Scientist: The target is the bacterial toxin Doc: MTLEPRWLTLKGIVTTQVEIIAVSGGASGILDEGALESTLNKPRQLHYYGENVTLCRLAAAYGYGFVQNHCFVDGNKRIALVAAGMFMVLNGTELIAFEAAAATFFLDLAASSDDQETSMQRLADWLANNSTH

The starting antibody Fv, numbered sequentially along each chain, is: VH: QVQLVESGPGLVQPSQSLSITCTVSGFSLTKYQLHWVRQSPGKGLEWLGVINIEGNTLYNAAFISRLSITKDNSKSQVFFKMNSLQPNDTAVYYCDRDGYPNPGVEYWGQGTLVTVSA VL: DVLMTQSPLSLPVSLGDQASISCRSSQTPRLGFFQNYLEWYLQKPGQSPKLLIYKISNRAYGVPDRFSGSGSGTDFTLKISRVEAEDLGVYYCFQMNSDSATFGGGTKLEIK

The two are predicted to dock like this:
């Protein structure tokens, strides 16, 4: 892919966290602003400085970052999945994964002893297998 | 040439199990997901479940306690099993390859009639 | 579970008329998943269903441009600009999300 992807925005993600909490319960709000900014910037860094970076790899960088970096008071695992999906929708695809399968995948990913690079690639592969073309 | 062919027993006695095999050709079950749909005589379409490329399944809640969908990618076959049939399970049963990952191109089997005798 | 309410149940028309069929979902779209998985099917007597519209408004392969789909959120519409004899049959809407899928009850398009 040679085109500039459309990126998630801070305002968009914060709004999304509020919407998730409104449905699931818990506290809205940012726990760590630095972590949030770093998480949102990582996919841009991979795009500009990485080699052979796919759209799904960029989506995985969002998803993995939100799982690991505890950006929000609550809803971090759910925002991780939704952020990856929102990025994919912005860029012409969408997730078609079954909810129970997605939940199991993210629990397994979070519990894995694999390093960051391996975990991000596993998420990228799963996103590719569970999206439209 | 894409084809889906349902093979079922035709007649089933009450309380017995139904097994239908969908044999596919012209595509790989590692690349497409497959739905099961039925239609009772004179009634509308009823979605039963789906199996995706990874083998994950989703079932209609009304059937989840008695329905199992599995597949064998190497044999190009998807297996539908439903337990405890009653006369109101009489229907034409279809397998259907939806458009994922190629939206807008979908293929249905011709369906197989299953009659549950009283 | 998702409930799909389809109207009308029967739609008598003359050939050449415009026809409009509605479908309403009981659930809002889920964030990031299945945002637009809303389809329309036609089933002619003695045949398997045939996909007409996918992703709300896209015509499937081989479907004439007199068919159009529209809608958002929970309200969806299929329109036929000029009904032809080959269009007669039962129309179904279908929605899938991450934990369920459902057909509408059907709309019979028939000559009055």
């Amino acid at each position: 892919m040679t085109l500039e992807p459309r990126w998630l925005t801070l305002k968009g993600i914060v709004t999304t966290q509020v919407e998730i909490i409104a449905v699931s319960g818990g506290a809205s709000g940012i726990l760590d602003e630095g972590a949030l900014e770093s998480t949102l910037n990582k996919p841009r860094q991979l795009h500009y400085y990485g080699e052979n970076v796919t759209l799904c790899r960029l989506a995985a960088a969002y998803g993995y970052g939100f799982v690991q970096n505890h950006c929000f008071v609550d809803g971090n695992k759910r925002i991780a999945l939704v952020a990856a999906g929102m990025f994919m929708v912005l860029n012409g695809t969408e997730l078609i994964a079954f909810e129970a399968a997605a939940a199991t995948f993210f629990l397994d990913l979070a519990a894995s002893s694999d390093d960051q690079e391996t975990s991000m690639q596993r998420l990228a592969d799963w996103l590719a297998n569970n999206s439209t073309h | 040439q894409v084809q889906l062919v349902e093979s079922g027993p035709g007649l089933v006695q009450p309380s017995q199990s139904l097994s239908i095999t969908c044999t596919v050709s012209g595509f790989s079950l590692t690349k497409y997901q497959l739905h099961w749909v039925r239609q009772s005589p004179g009634k509308g379409l009823e979605w039963l479940g789906v199996i995706n490329i990874e083998g994950n399944t989703l079932y209609n809640a009304a059937f989840i306690s008695r329905l199992s969908i599995t597949k064998d990618n190497s044999k190009s076959q998807v297996f539908f099993k439903m337990n405890s049939l009653q006369p109101n399970d009489t229907a034409v049963y279809y397998c259907d390859r939806d458009g994922y990952p190629n939206p807008g191109v979908e293929y249905w089997g011709q369906g197989t009639l299953v009659t549950v005798s009283a | 579970d998702v409930l799909m309410t389809q109207s009308p149940l029967s739609l008598p028309v003359s050939l050449g008329d415009q026809a409009s069929i509605s479908c309403r979902s009981s659930q809002t779209p889920r964030l990031g998943f299945f945002q637009n998985y809303l389809e329309w099917y036609l089933q002619k007597p003695g045949q398997s269903p045939k996909l007409l519209i996918y992703k709300i408004s896209n015509r499937a392969y081989g479907v004439p441009d007199r068919f159009s789909g529209s809608g958002s959120g929970t309200d969806f519409t299929l329109k036929i600009s000029r009904v032809e004899a080959e269009d007669l049959g039962v129309y179904y809407c279908f929605q899938m999300n991450s934990d369920s899928a459902t057909f509408g009850g059907g709309t019979k398009l028939e000559i009055k």

Colleague: Every structure and outcome here comes from computation, not from measurement.

Scientist: The first design pairs VH T57V with VL F34M. VH Thr57 only grazes Doc's Phe98. VL Phe34 rests against Doc's Ile96, Ala97 and Phe98 and shares a backbone hydrogen bond with its Leu95. Is this variant predicted to be the better binder?

Colleague: No, it is predicted to be far worse than the start, which remains the reference. No reliable pose emerges, so neither substitution can be singled out, although VL Phe34 has more contacts to lose.

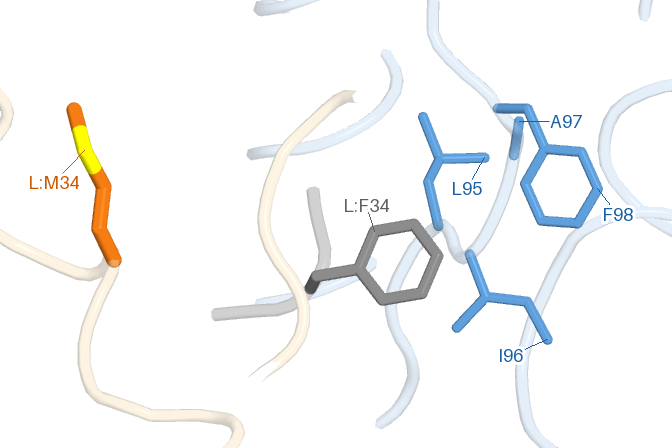
VL F34M overlaid on the reference pose, with the old side chain gray, the new one orange and Doc's Leu95 to Phe98 blue. The close-ups each come from a single predicted structure, whose polar contacts are dashed; the discussion ignores those that don't recur across predictions.

Scientist: Would you expect VH Y100S with VL F34L to help engagement? VH Tyr100 touches Doc's Ile96 and Thr132, and VL Phe34 shares that isoleucine.

Colleague: No, they should hinder it severely, and the Fv cannot be placed with confidence. Removing two rings around Doc's Ile96 may cost too much packing.

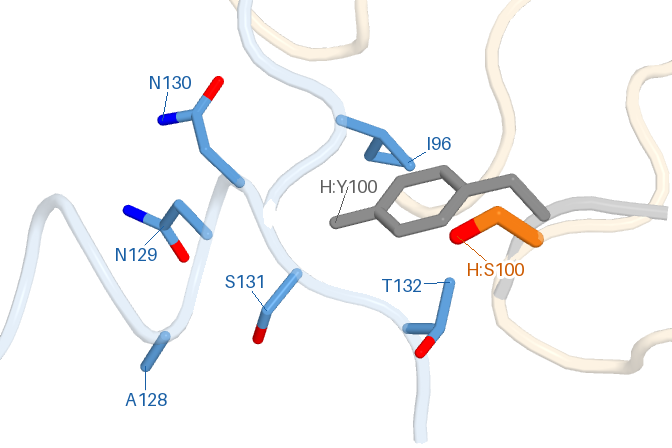
VH Y100S overlaid on the reference pose, near Doc's Ile96 and Thr132.

Scientist: VH N52P and VL F34W replace two residues touching Doc's Phe98. Would they strengthen the grip?

Colleague: No, the predicted grip is far weaker, with no dependable pose. Tryptophan may be too bulky here, or proline may distort CDR-H2.

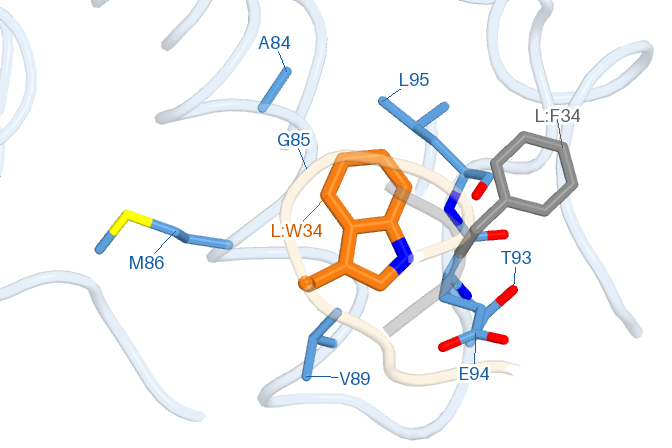
VL F34W overlaid on the reference pose, near Doc's Gly85, Val89 and Leu95.

Scientist: Predict how VH N56V with VL S98T affects complex formation. VH Asn56 touches Doc's Phe98 and Ala101. VL Ser98 touches Doc's Phe98 and hydrogen-bonds twice to its Glu99.

Colleague: It is predicted to be disfavoured. Both positions lose Doc's Phe98, VL Thr98 retains only the backbone hydrogen bond, and VL Phe34 loses its bond to Doc's Leu95. VH Glu54 gains one to Doc's Trp126, but the branched replacements may fit poorly.

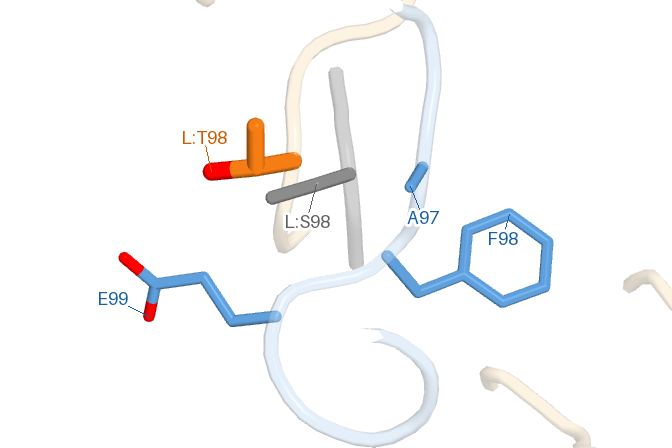
VL S98T beside Doc's Ala97, Phe98 and Glu99.

Scientist: VH Asn56 borders Doc's Phe98, while VL Phe33 nestles among Doc's Leu81, Leu95, Ala97 and Ala102. Is VH N56R with VL F33I predicted to bind better?

Colleague: No, it is predicted to be much worse, and its placement is uncertain. Isoleucine may not cover that hydrophobic patch as a ring does, though the arginine could also interfere.

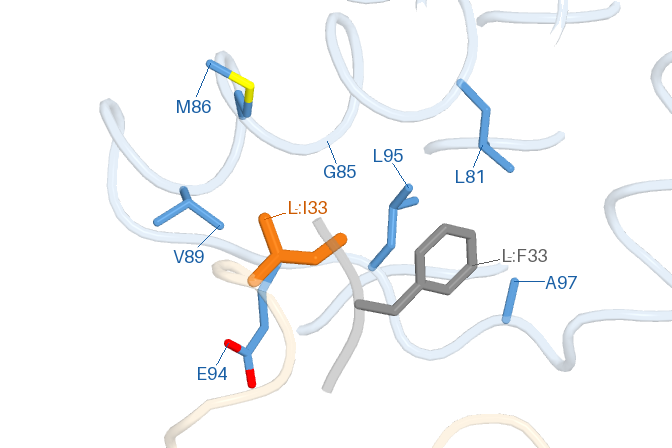
VL F33I overlaid on the reference pose, near Doc's Leu81, Leu95 and Ala97.

Scientist: Would you expect VL L31Y with VL F33D to help? In CDR-L1, VL Leu31 touches Doc's Val82, beside the patch under VL Phe33.

Colleague: No, engagement should suffer greatly. There is no trustworthy pose, but burying aspartate's charge among hydrophobic residues is a plausible penalty.

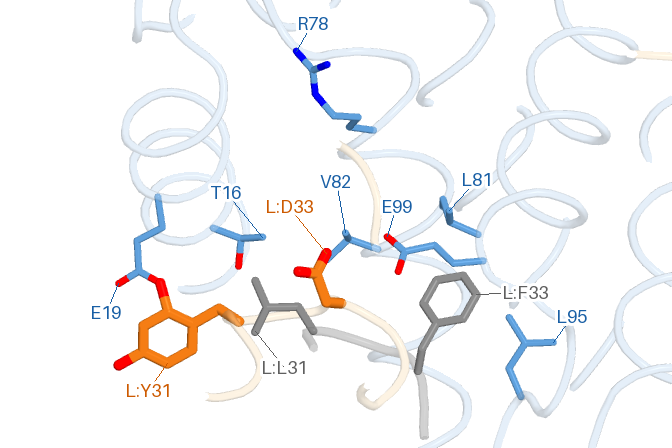
VL L31Y and VL F33D near Doc's Leu81, Val82 and Leu95.

Scientist: Would VH L58R with VL F34I tighten the grip? Both original residues lie against Doc's Phe98.

Colleague: No, the modelled grip weakens sharply, leaving no clear binding arrangement. The pair probably disrupts the nonpolar cover around that ring.

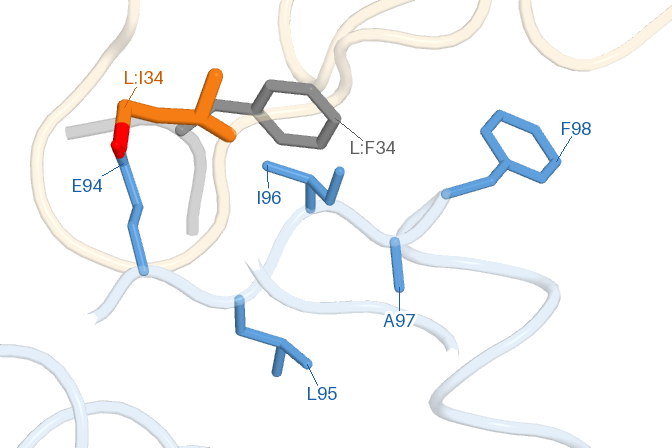
VL F34I beside Doc's Glu94 to Phe98.

Scientist: What do VH N56S and VH P101L do to complex formation? VH Asn56 meets Doc's Phe98 and Ala101, and VH Pro101, in CDR-H3, meets Doc's His133.

Colleague: They are predicted to disfavour it. VH Ser56 merely brushes Doc's Ala101, and VH Leu101 moves to Doc's Ile96. Reduced packing on Doc's Phe98 and Thr132, plus the lost bond between VL Phe34 and Doc's Leu95, may explain the decline.

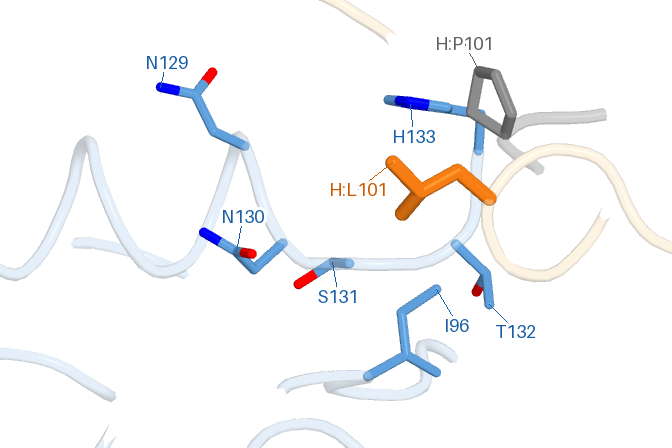
VH P101L near Doc's Ile96, Thr132 and His133.

Scientist: VL Leu31 contacts Doc's Val82, and VL Asp99 hardly reaches Doc's Glu99. Is VL L31Y with VL D99F predicted to be the better binder?

Colleague: No, it is predicted to be worse. VL Tyr31 keeps the valine contact and hydrogen-bonds to Doc's Arg78, while VL Phe99 leans on Doc's Glu99. These contacts don't explain the decline.

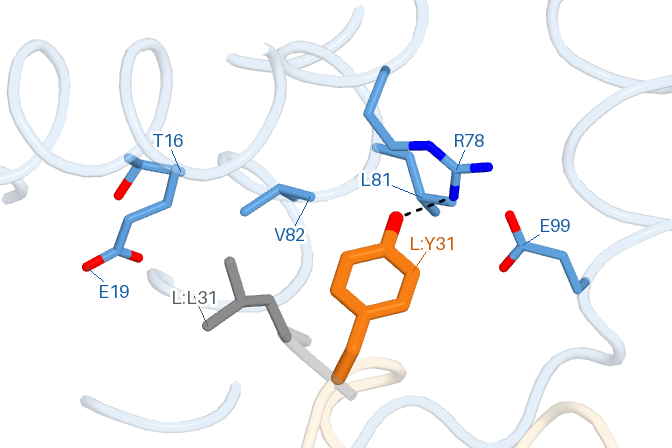
VL L31Y near Doc's Arg78 and Val82.

Scientist: Would you expect VH I53L with VL S98E to aid engagement? VH Ile53 touches Doc's Asn129, and VL Ser98 bonds to Doc's Glu99.

Colleague: No, they should hinder it badly, and no convincing complex appears. Repulsion between the two glutamates is a possible cause.

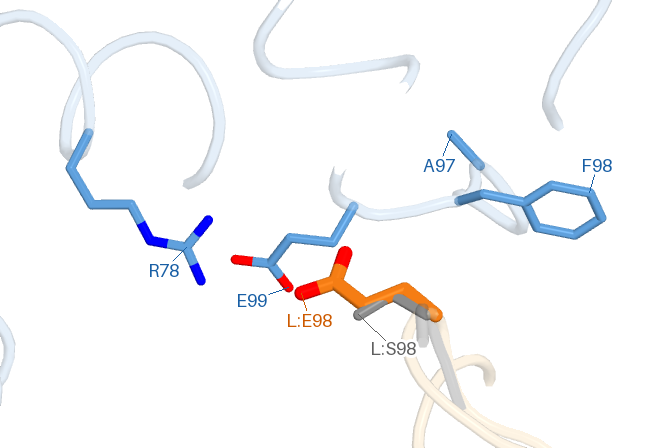
VL S98E overlaid on the reference pose, near Doc's Phe98 and Glu99.

Scientist: VL L31R and VL F33Y alter the leucine on Doc's Val82 and the ring on its Leu81 patch. Would they strengthen the grip?

Colleague: Yes, predicted binding strengthens, and this design becomes the reference. VL Arg31 takes over from VL Arg30 in a salt bridge to Doc's Glu99. VL Tyr33 lies against Doc's Val82, Gly85, Val89 and Leu95, gaining a backbone bond to that leucine as VL Phe34 loses its own. Adding positive charge while keeping a ring seems to suit this acidic and hydrophobic surface, though neither substitution is isolated.

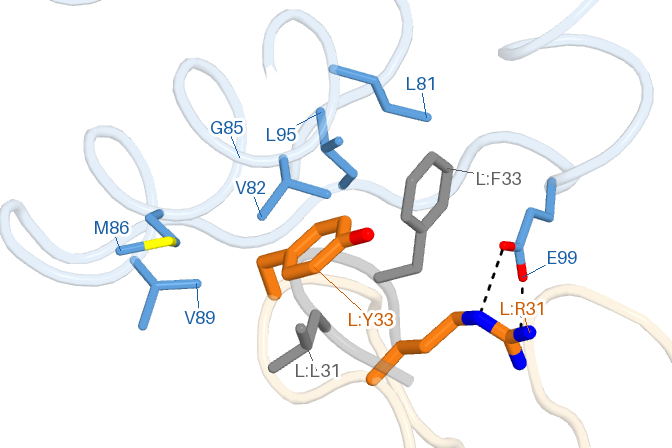
VL F33Y and VL L31R near Doc's Val82, Leu95 and Glu99.

Scientist: Predict the effect of VH T57N with VL Y33M. VH Thr57 skims Doc's Phe98, and VL Tyr33 makes the contacts you just described.

Colleague: Complex formation is predicted to be disfavoured. VH Asn57 stays peripheral. VL Met33 touches Doc's Leu81 and Val82, but both this position and VL Gln35 lose backbone bonds to Doc's Leu95. A flexible side chain may brace the loop less well than a ring.

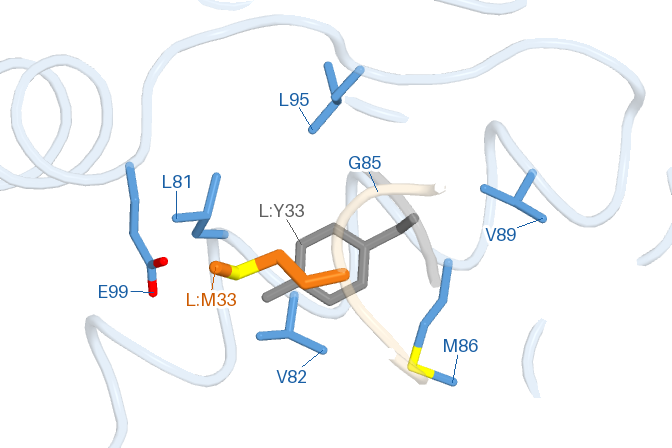
VL Y33M near Doc's Leu81, Val82 and Leu95.

Scientist: VH Asn52 touches Doc's Phe98, and VL Ser98 still bonds to Doc's Glu99. Is VH N52Y with VL S98R predicted to bind better?

Colleague: No, it is predicted to be far worse, without a credible pose. Arginine complements glutamate's charge, but either enlarged side chain may lack room.

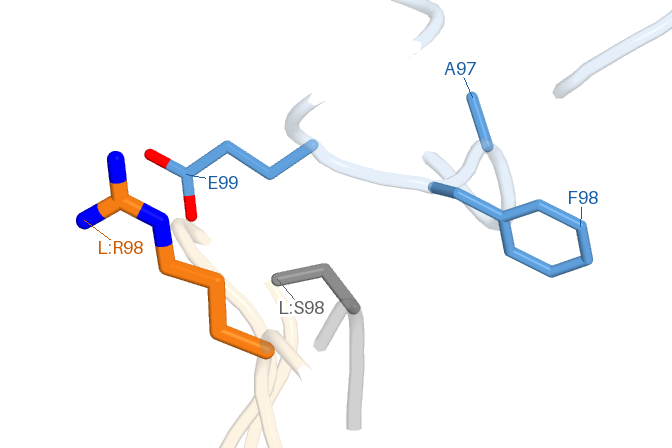
VL S98R overlaid on the reference pose, near Doc's Phe98 and Glu99.

Scientist: Would you expect VL G32P with VL Y33S to help? VL Gly32 scarcely meets Doc's Val89 and Glu94, whereas VL Tyr33 covers the hydrophobic patch.

Colleague: No, they should strongly hinder engagement, and the pose is unresolved. Serine probably leaves the patch uncovered, and proline may block a loop shape that glycine allows.

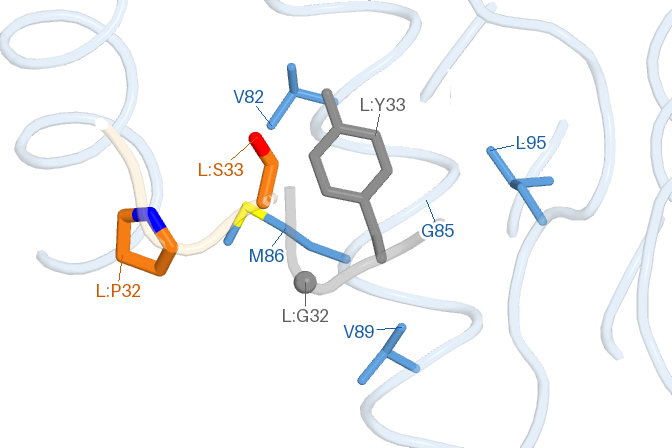
VL Y33S and VL G32P overlaid on the reference pose, near Doc's Val82, Val89 and Leu95.

Scientist: Would VH P101R with VL D99R strengthen the grip? VH Pro101 touches Doc's His133, and VL Asp99, in CDR-L3, sits near Doc's similarly charged Glu99.

Colleague: Yes, modelled binding is stronger, making this the reference. VH Arg101 hydrogen-bonds to the backbone of Doc's Ala128 and Ser131, and VL Arg99 forms a salt bridge with Doc's Glu99. The pose shifts: VL Arg30 regains its bridge, while VL Tyr33 trades its contacts for Doc's Leu81. Turning repulsion into attraction and adding hydrogen bonds could both contribute.

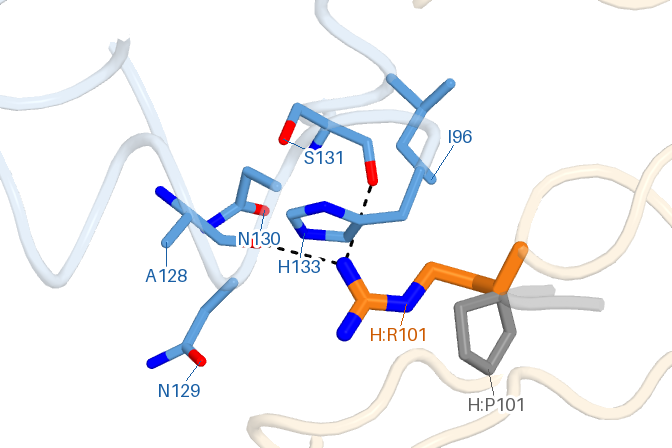
VH P101R near Doc's Ala128, Ser131 and His133.

Scientist: How do VH E54L and VL Y33T affect complex formation? VH Glu54 touches Doc's Asn129 and hydrogen-bonds to its Asn130, while VL Tyr33 rests on Doc's Leu81.

Colleague: It is predicted to be heavily disfavoured, with no reliable placement. Leucine's side chain cannot make that hydrogen bond, and threonine lacks a ring's reach, so either could matter.

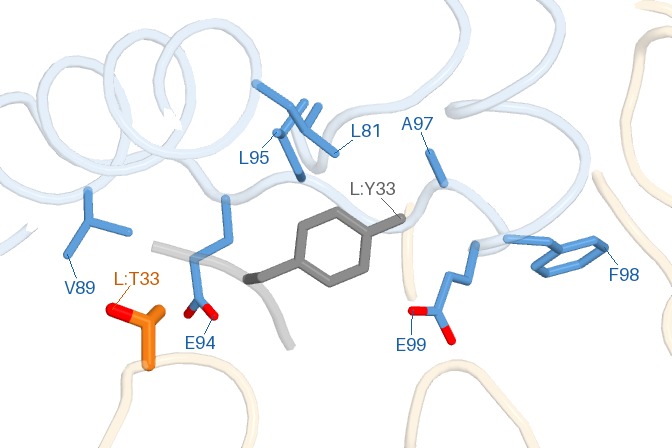
VL Y33T overlaid on the reference pose, near Doc's Leu81 and Leu95.

Scientist: VH R101P and VL R99Q replace the arginines contacting Doc's Ala128, Ser131 and Glu99. Is this variant predicted to be the better binder?

Colleague: No, it is predicted to be far worse. VH Pro101 returns to Doc's His133, and VL Gln99 offers Doc's Glu99 a hydrogen bond instead of a salt bridge. VL Arg31 also loses its bridge to Doc's Glu19, and VL Phe34 its bond to Doc's Leu95. This suggests that at least one replaced arginine matters, without showing which.

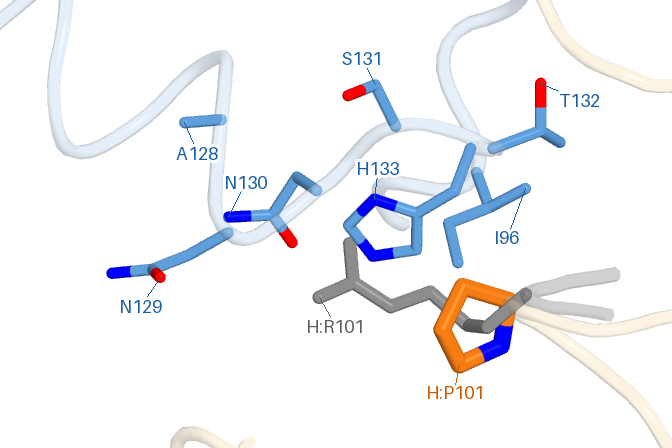
VH R101P near Doc's Ala128, Ser131 and His133.

Scientist: Which design is best overall?

Colleague: The one carrying VH P101R with VL L31R, F33Y and D99R. It is predicted to bind far better than the start, with moderate confidence in its interface. Its sequence is: VH: QVQLVESGPGLVQPSQSLSITCTVSGFSLTKYQLHWVRQSPGKGLEWLGVINIEGNTLYNAAFISRLSITKDNSKSQVFFKMNSLQPNDTAVYYCDRDGYRNPGVEYWGQGTLVTVSA VL: DVLMTQSPLSLPVSLGDQASISCRSSQTPRRGYFQNYLEWYLQKPGQSPKLLIYKISNRAYGVPDRFSGSGSGTDFTLKISRVEAEDLGVYYCFQMNSRSATFGGGTKLEIK

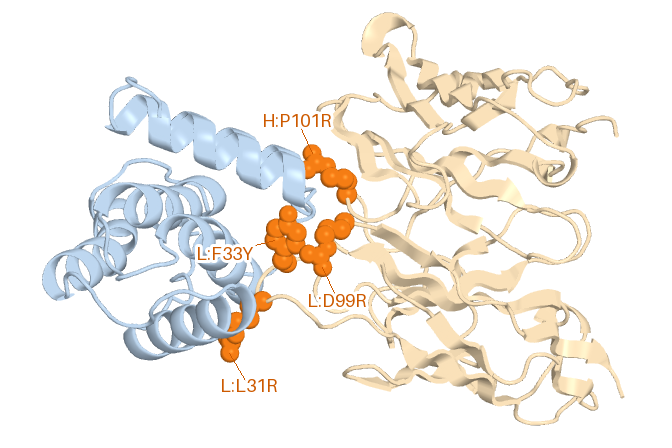
The final complex, with Doc pale blue, the Fv pale orange and the substituted side chains as orange spheres.

Scientist: What does Doc want from a binder?

Colleague: The predictions favour enclosing Doc's Phe98 with VH Val50, Asn52, Asn56 and Leu58 and VL Met96. Alongside, they favour phenylalanine at VL 34, bonded to the backbone of Doc's Leu95, and tyrosine or phenylalanine at VL 33 for the hydrophobic patch.

They also favour positive partners for Doc's acids: VL Arg30 and Arg99 for its Glu99, VL Arg31 for its Glu19, and VL Lys55 for its Glu94. Small VL Ser98 bonds to the backbone of Doc's Glu99, while VH Glu54 and Arg101 supply hydrogen bonds near Doc's C-terminus.

Because the substitutions come in pairs, individual preferences remain inferences. Still, the predictions argue against removing either of those CDR-L1 rings, enlarging VL Phe34 or Ser98, disturbing the cover around Doc's Phe98, or placing negative charge beside its Glu99.